Researcher: The target is bacterial methylmalonyl-CoA epimerase: MLALDHVGIAVRHLSDAARVYETLLGLTITERYELPAEGVRIAFVRSGAVDLEFLEPVGDGGPLATFLATRGPGLHHVAFRVPDLKAALAAAVAGGATPVEPAPRRGARGSLIAFLHPSTAGGVLVELVER

The starting nanobody, numbered sequentially along its chain, is: QGQLVESGGGLVQPGGSLRLSCADAGSYFGFDVMAWYRQAPGKERELVARITGRGSAKYADFVKGRFTISRDNAKSTLYLQMNSLKPEDTAMYYCARIIQTPTREVPYWGQGTRVTVSA

Predicted starting complex, target first:
Amino acid sequence: MLALDHVGIAVRHLSDAARVYETLLGLTITERYELPAEGVRIAFVRSGAVDLEFLEPVGDGGPLATFLATRGPGLHHVAFRVPDLKAALAAAVAGGATPVEPAPRRGARGSLIAFLHPSTAGGVLVELVER
Amino acid sequence: QGQLVESGGGLVQPGGSLRLSCADAGSYFGFDVMAWYRQAPGKERELVARITGRGSAKYADFVKGRFTISRDNAKSTLYLQMNSLKPEDTAMYYCARIIQTPTREVPYWGQGTRVTVSA
């Protein structure tokens, strides 16, 4: 049984998320990452066993900037925790899924991650994260 | 396994027109960015036009108003209307769905449709 690890949410500014989730909902930012070379700033908020991952673009030309320009702020992806990413990817591919990139990469928190093409899940971008 | 299928390519004289179509059987375009790319023999694949889920379009400089990208989200179909074709437009034309991860844009290509503009 796969556990939901986090939900990615695209925002124009991390401060917009902080106002809603900390001030209005009483949740806490637990981690922050500044990754300008990757075009992103990230804040995590824990809600129970699941994180909300807020994604702010750095600069005007990257994929998050495009996402915001196209769809506005909102839900970006869902991520499921797997104990063995290589095995989980192999099983997913055998079941008809297509990885977005040719190989896994390290995410902001250092875990191996991979994304599955949205056609796999009815238009939803799915991440598998090794934890 | 959604698969982009292009059609509408062919042989045309300079100054002529073609309309390319692209469909994705069994999958959503959704609000994803869609694009047309082309690749002439011996050259790298290059962007021709891209269109957002809400219909905002952007074109390569070489298009100069001759091509129009459009989409019909209800039919999950992408179009490229190509007018005033020139011999240098000869290429394989690819439909692409552009996937945005948090840090990457990744194009997913169809098989392509050939356009030949012969003098």

Modeller: Every structure and outcome here is a computed prediction, not a laboratory measurement.

Researcher: Could R54W, in CDR2, cost the binder some of its grip on the target?

Modeller: Yes, the predicted grip loosens. Binder R54 hydrogen bonds to the backbone of target T70, whereas the tryptophan variant cannot be placed reliably. A rigid ring may be a poor substitute for arginine's flexible reach toward this helix. The start remains the running best.

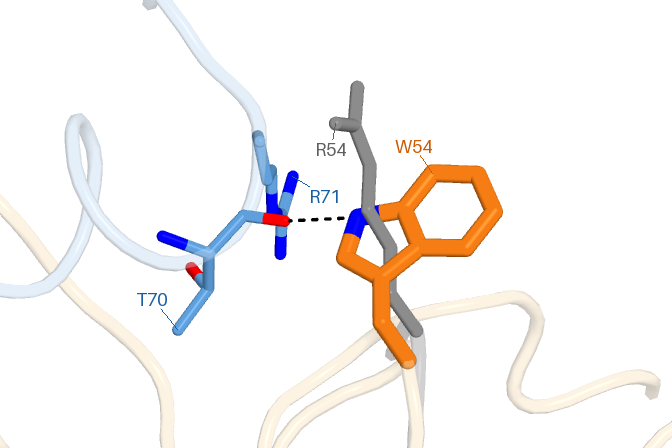
R54W beside target T70 and R71, with the old side chain gray, the new one orange and target residues blue. Only one of the repeated predictions is pictured each time, with dashes for its possible hydrogen bonds; a bond that most other predictions lack is treated as absent in the text.

Researcher: Is I99A, in CDR3, a gain, a loss or neutral for binding?

Modeller: A large predicted gain. Isoleucine rests against target V100, H117 and P118, while alanine only grazes V100 and H117. Binder Y28 leaves target G122 to pack against T98 and H117 and hydrogen bond to T98, and binder Q100 loses target P63 and H76. The smaller side chain may let the surrounding loops settle more favorably. I99A is carried forward.

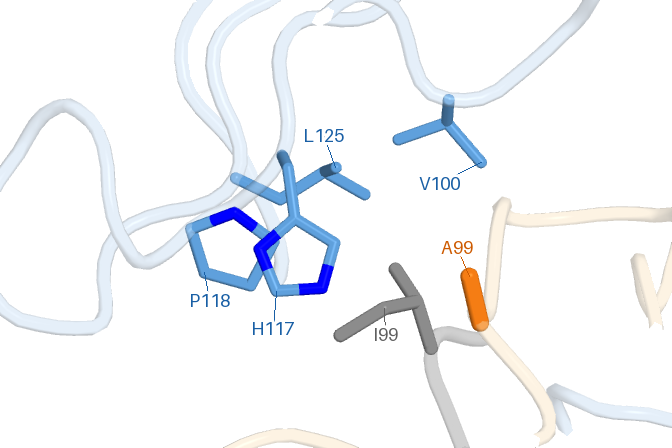
I99A with target V100, H117, P118 and L125.

Researcher: What does T52D, in CDR2, do to binding?

Modeller: It leaves predicted binding about the same. Threonine lies against target T70, and aspartate keeps that contact while adding a hydrogen bond to it. The bond may only repay the cost of stripping water from a charged group. The substitution is not kept.

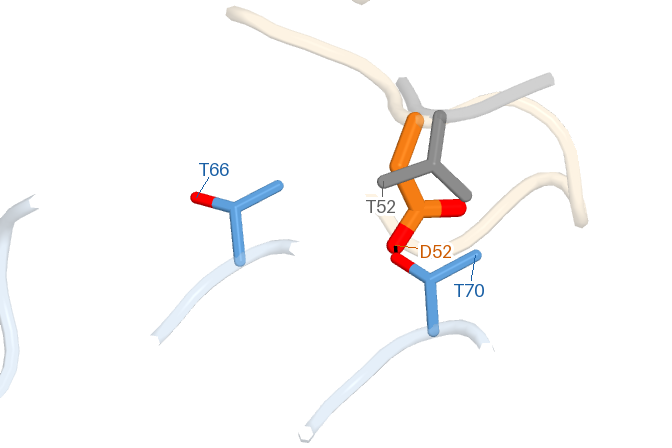
T52D near target T66 and T70.

Researcher: Is T103F, in CDR3, likely to gain or lose affinity?

Modeller: Likely neither; predicted affinity holds. Threonine touches target E38 and V40 and hydrogen bonds to R105. Phenylalanine cannot form that bond, but contacts all three plus L35, I42 and F115. Binder T101 also loses its bond to target R105, and binder R104 switches its salt bridge from target E38 to E101. Broader packing seems to offset the lost hydrogen bonds, and threonine stays.

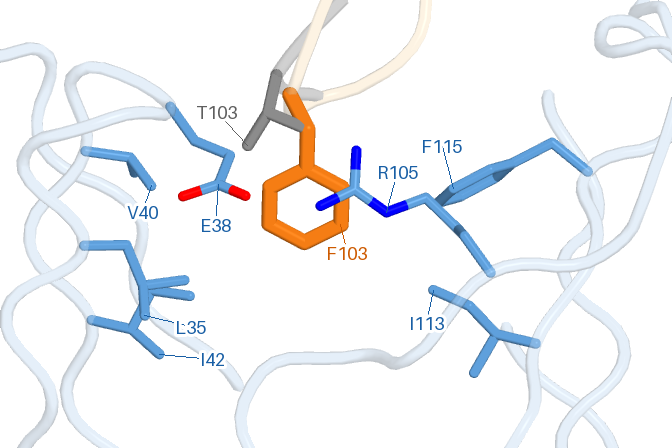
T103F among target L35, E38, V40, I42, R105 and F115.

Researcher: Would V106T, also in CDR3, compromise the binder's hold?

Modeller: Unlikely; the modelled hold stays about the same. Valine sits against target V100, while the similarly shaped but more polar threonine just brushes target V100, E101 and P102. That hydrophobic contact appears to contribute little. The running best keeps valine.

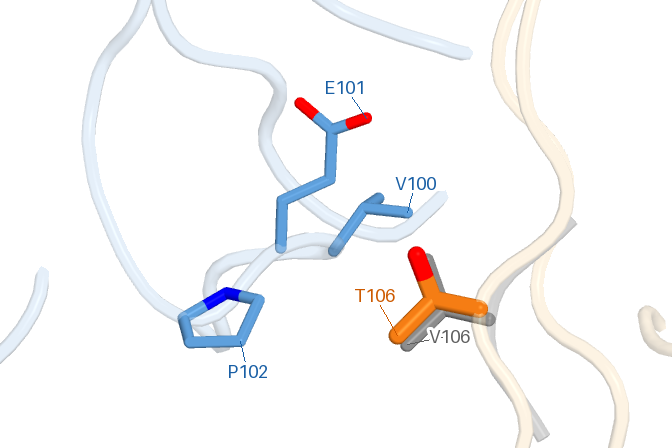
V106T with target V100, E101 and P102.

Researcher: Could R104K and Y108D together, both in CDR3, cost the binder some grip?

Modeller: Yes, the predicted grip loosens greatly. Binder R104 forms a salt bridge with target E38, and binder Y108 hydrogen bonds to the backbone of target V100. The variant has no dependable placement to compare. Lysine preserves the charge, making the short, acidic aspartate the more drastic change, but this trial cannot separate them. Both are dropped.

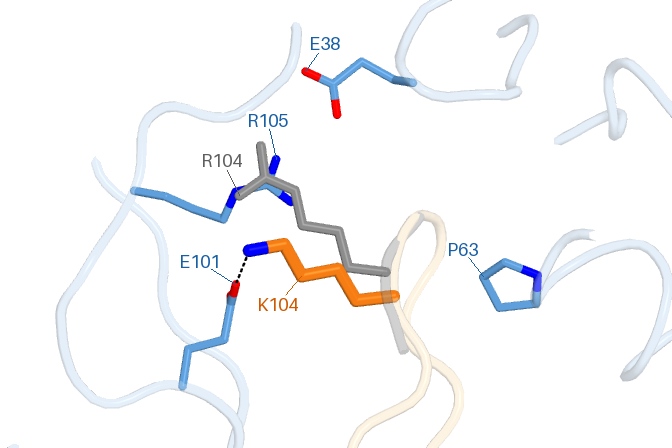
R104K with target E38, P63, E101 and R105.

Researcher: How would you label P102N with R104F in the same loop: gain, loss or neutral?

Modeller: A large loss in computed binding. Binder P102 nestles against target H76 and F115; asparagine keeps F115 and hydrogen bonds to target R105, but gives up H76. Phenylalanine at binder 104 touches target E38 and R105 without the salt bridge. Losing proline's rigidity, the charge pair or both could be responsible. Neither substitution is kept.

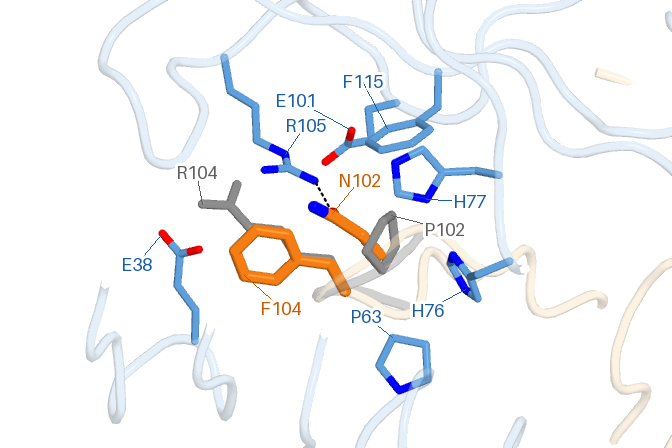
P102N and R104F with target E38, H76, H77, R105 and F115.

Researcher: Explain what T52K does to binding.

Modeller: It impairs predicted binding. Threonine touches target T70, while lysine reaches both T66 and T70. Binder Q100 regains target P63, and binder R54 no longer sits close to the like charge of target R71. These changes look harmless or helpful, so the contacts do not explain the result. Threonine stays.

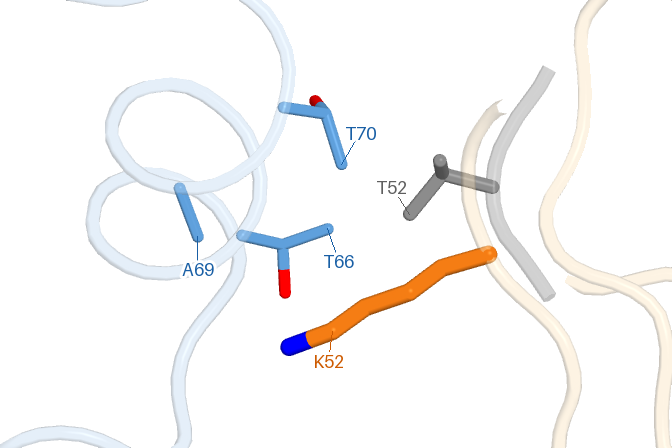
T52K beside target T66, A69 and T70.

Researcher: Is F31K in CDR1, paired with E105Y in CDR3, likely to gain or lose affinity?

Modeller: It is expected to lose affinity. Binder F31 covers target H117, P118, S119, G122 and G123, whereas lysine finds no lasting contact. Tyrosine at binder 105 keeps glutamate's contact with target P63 and adds hydrogen bonds to T66 and the G62 backbone. Meanwhile, binder Y28 and Y108 lose their hydrogen bonds. Uncovering the phenylalanine's patch may outweigh the additions, though neither substitution is isolated. The pair is discarded.

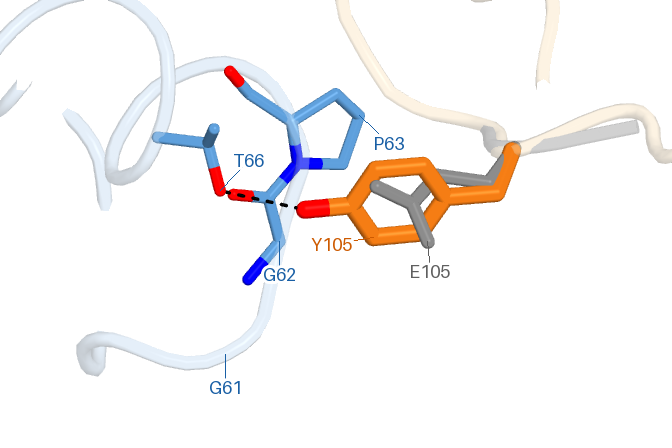
E105Y with target G61, G62, P63 and T66.

Researcher: Would F31P alone compromise the hold?

Modeller: Yes, severely, according to the prediction. Phenylalanine's packing from target H117 to G123 gives way to a complex with no reliable arrangement. Proline removes the aromatic surface and constrains the backbone, and either could unsettle CDR1. F31 stays.

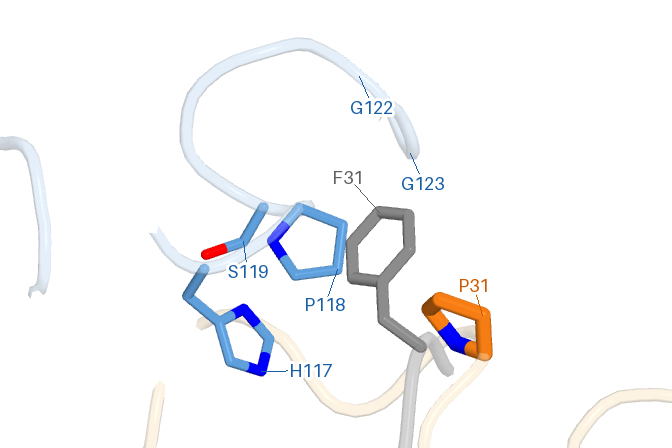
F31P laid onto the earlier design's pose, with target H117, P118, S119, G122 and G123.

Researcher: Could G53T with S56A, both in CDR2, cost the binder some grip?

Modeller: No, the predicted grip tightens. Binder G53 has no persistent contact, and threonine there lightly touches target T70. Binder S56 grazes T70, and alanine there loses that touch. Between them, binder R54 gains a hydrogen bond to the T70 backbone, as seen in the starting design. The benefit may come through loop shape, though neither substitution can be credited alone. Both join I99A in the running best.

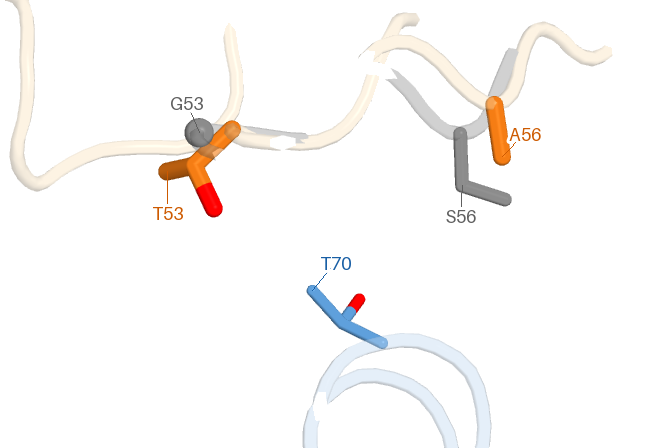
G53T and S56A near target T70.

Researcher: Is Y28W in CDR1, with A99Y in CDR3, a gain, a loss or neutral?

Modeller: A large loss in predicted binding. Binder Y28 hydrogen bonds to target T98 and lies against T98 and H117; tryptophan sits at S119 and G122 instead. Tyrosine at binder 99 presses on target T98, V100 and H117, where alanine makes little contact, and binder F31 loses H117, P118 and S119. Bulk at 99 may crowd out CDR1, consistent with I99A, but Y28W could contribute too. Neither is kept.

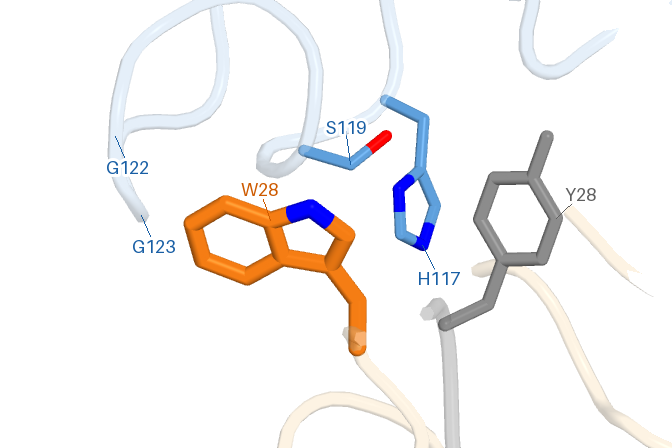
Y28W, with the old binder laid onto the new pose, beside target H117, S119, G122 and G123.

Researcher: What do F31M and R104W together do to binding?

Modeller: They sharply impair modelled binding. Methionine retains phenylalanine's contacts with target H117, S119 and G123 but misses P118. Tryptophan trades the salt bridge to target E38 for a hydrogen bond to the E101 backbone and packing against target P102, R105 and F115. Binder T101 and T103 both lose their hydrogen bonds to target R105. Disruption of that polar network is a plausible cause, with methionine's share unknown. The running best is unchanged.

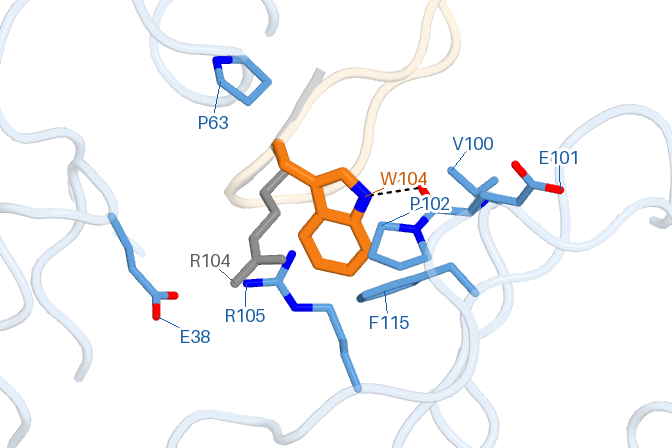
R104W among target E38, E101, P102, R105 and F115.

Researcher: Assess whether T101Y, in CDR3, is likely to gain or lose affinity.

Modeller: It is predicted to lose a great deal. Binder T101 fits against target V100, E101 and F115 and hydrogen bonds to R105. With tyrosine, no trustworthy pose emerges. The space probably suits a small hydroxyl side chain and cannot take a large ring. Threonine stays.

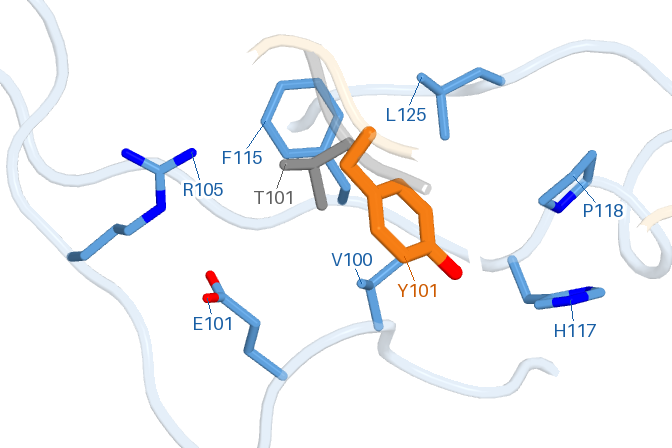
T101Y with target V100, E101, R105, F115 and H117.

Researcher: Would Y28N combined with R54Y compromise the hold?

Modeller: Yes, the expected hold weakens. Asparagine at binder 28 hydrogen bonds to target H117 and S119 but lacks tyrosine's bond and packing with T98. Tyrosine at binder 54 bonds to target R71 but lacks arginine's link to the T70 backbone, although binder T52 now touches T70. The new hydrogen bonds apparently do not make up for the old ones, and either substitution could be responsible. Both are dropped.

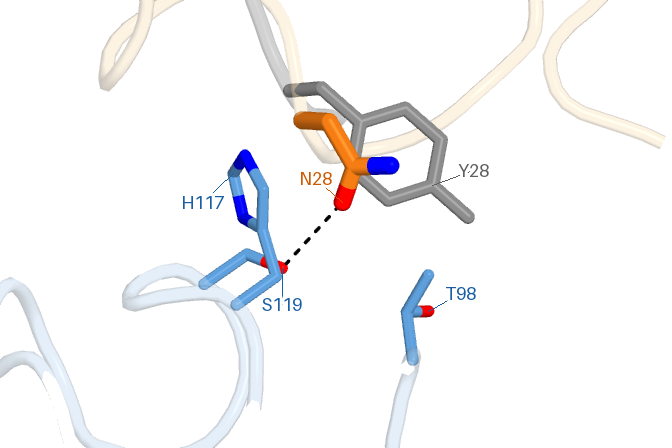
Y28N with target T98, H117 and S119.

Researcher: Could E105W cost the binder some grip?

Modeller: No, the predicted grip stays much as before. Glutamate touches target P63, while tryptophan spreads over G62, P63 and T66 and hydrogen bonds to the G61 backbone. Binder Q100 picks up target P63, binder P102 picks up target L125, and binder T103 moves its hydrogen bond from target R105 to E38. The extra contact brings no clear advantage, so glutamate stays.

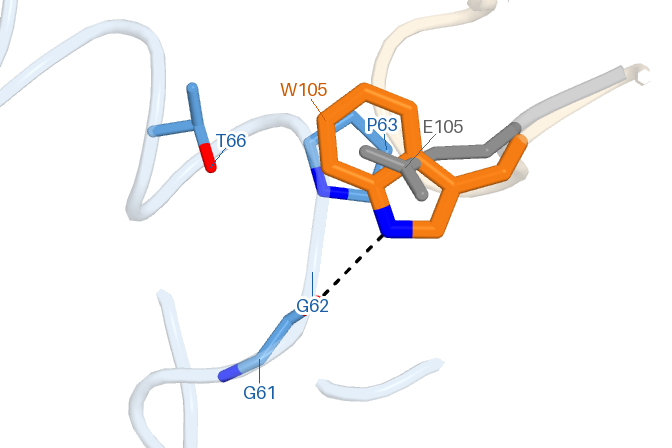
E105W beside target G61, G62, P63 and T66.

Researcher: Label F31N as gain, loss or neutral.

Modeller: A loss in predicted binding. Phenylalanine spans target H117, P118, S119 and G123, while asparagine reaches only P118. A small polar amide seems unable to replace the broad, nonpolar ring, and the substitution is not kept.

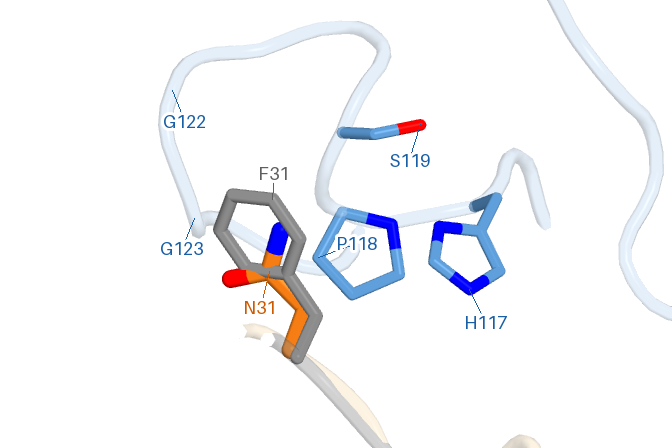
F31N with target H117, P118, S119, G122 and G123.

Researcher: Which design ranks best overall?

Modeller: The one carrying G53T, S56A and I99A. Its predicted binding is far better than the start's, and its interface is modelled with moderate confidence. Its sequence is: QGQLVESGGGLVQPGGSLRLSCADAGSYFGFDVMAWYRQAPGKERELVARITTRGAAKYADFVKGRFTISRDNAKSTLYLQMNSLKPEDTAMYYCARIAQTPTREVPYWGQGTRVTVSA

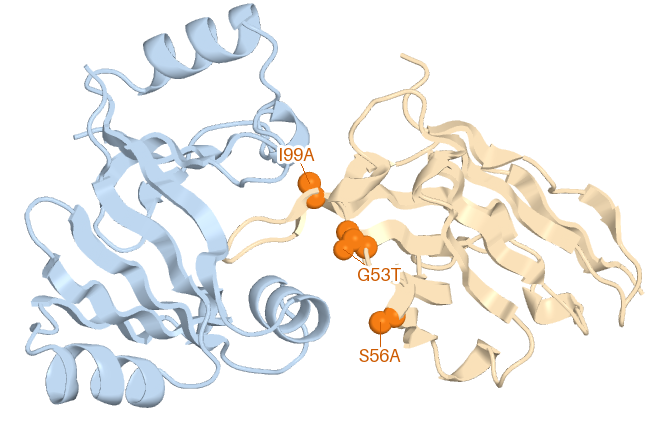
The whole final complex, with the target pale blue, the binder pale orange and the side chains of G53T, S56A and I99A as orange spheres.

Researcher: What does this target want from a binder?

Modeller: The predictions favor a small residue at binder 99, with aromatic Y28 and F31 covering the surface around target T98 and H117, and binder D32 hydrogen bonding to H117. In CDR2, they favor R54 reaching the target T70 backbone, accompanied by T53 and A56.

In CDR3, the favored design has compact T101 bonding to target R105, proline at 102 against target H76 and F115, R104 paired with target E38, and Y108 bonding to the target V100 backbone. Support for those last three comes only from paired substitutions. Binder 103 and 105 tolerate the aromatic residues tried singly, 106 tolerates threonine and 52 aspartate, all without clear gain.

The predictions argue against bulk at binder 99 or 101, proline or a polar side chain at 31, tryptophan at 54 and lysine at 52. They favor room for the loops to fit over simply adding contacts.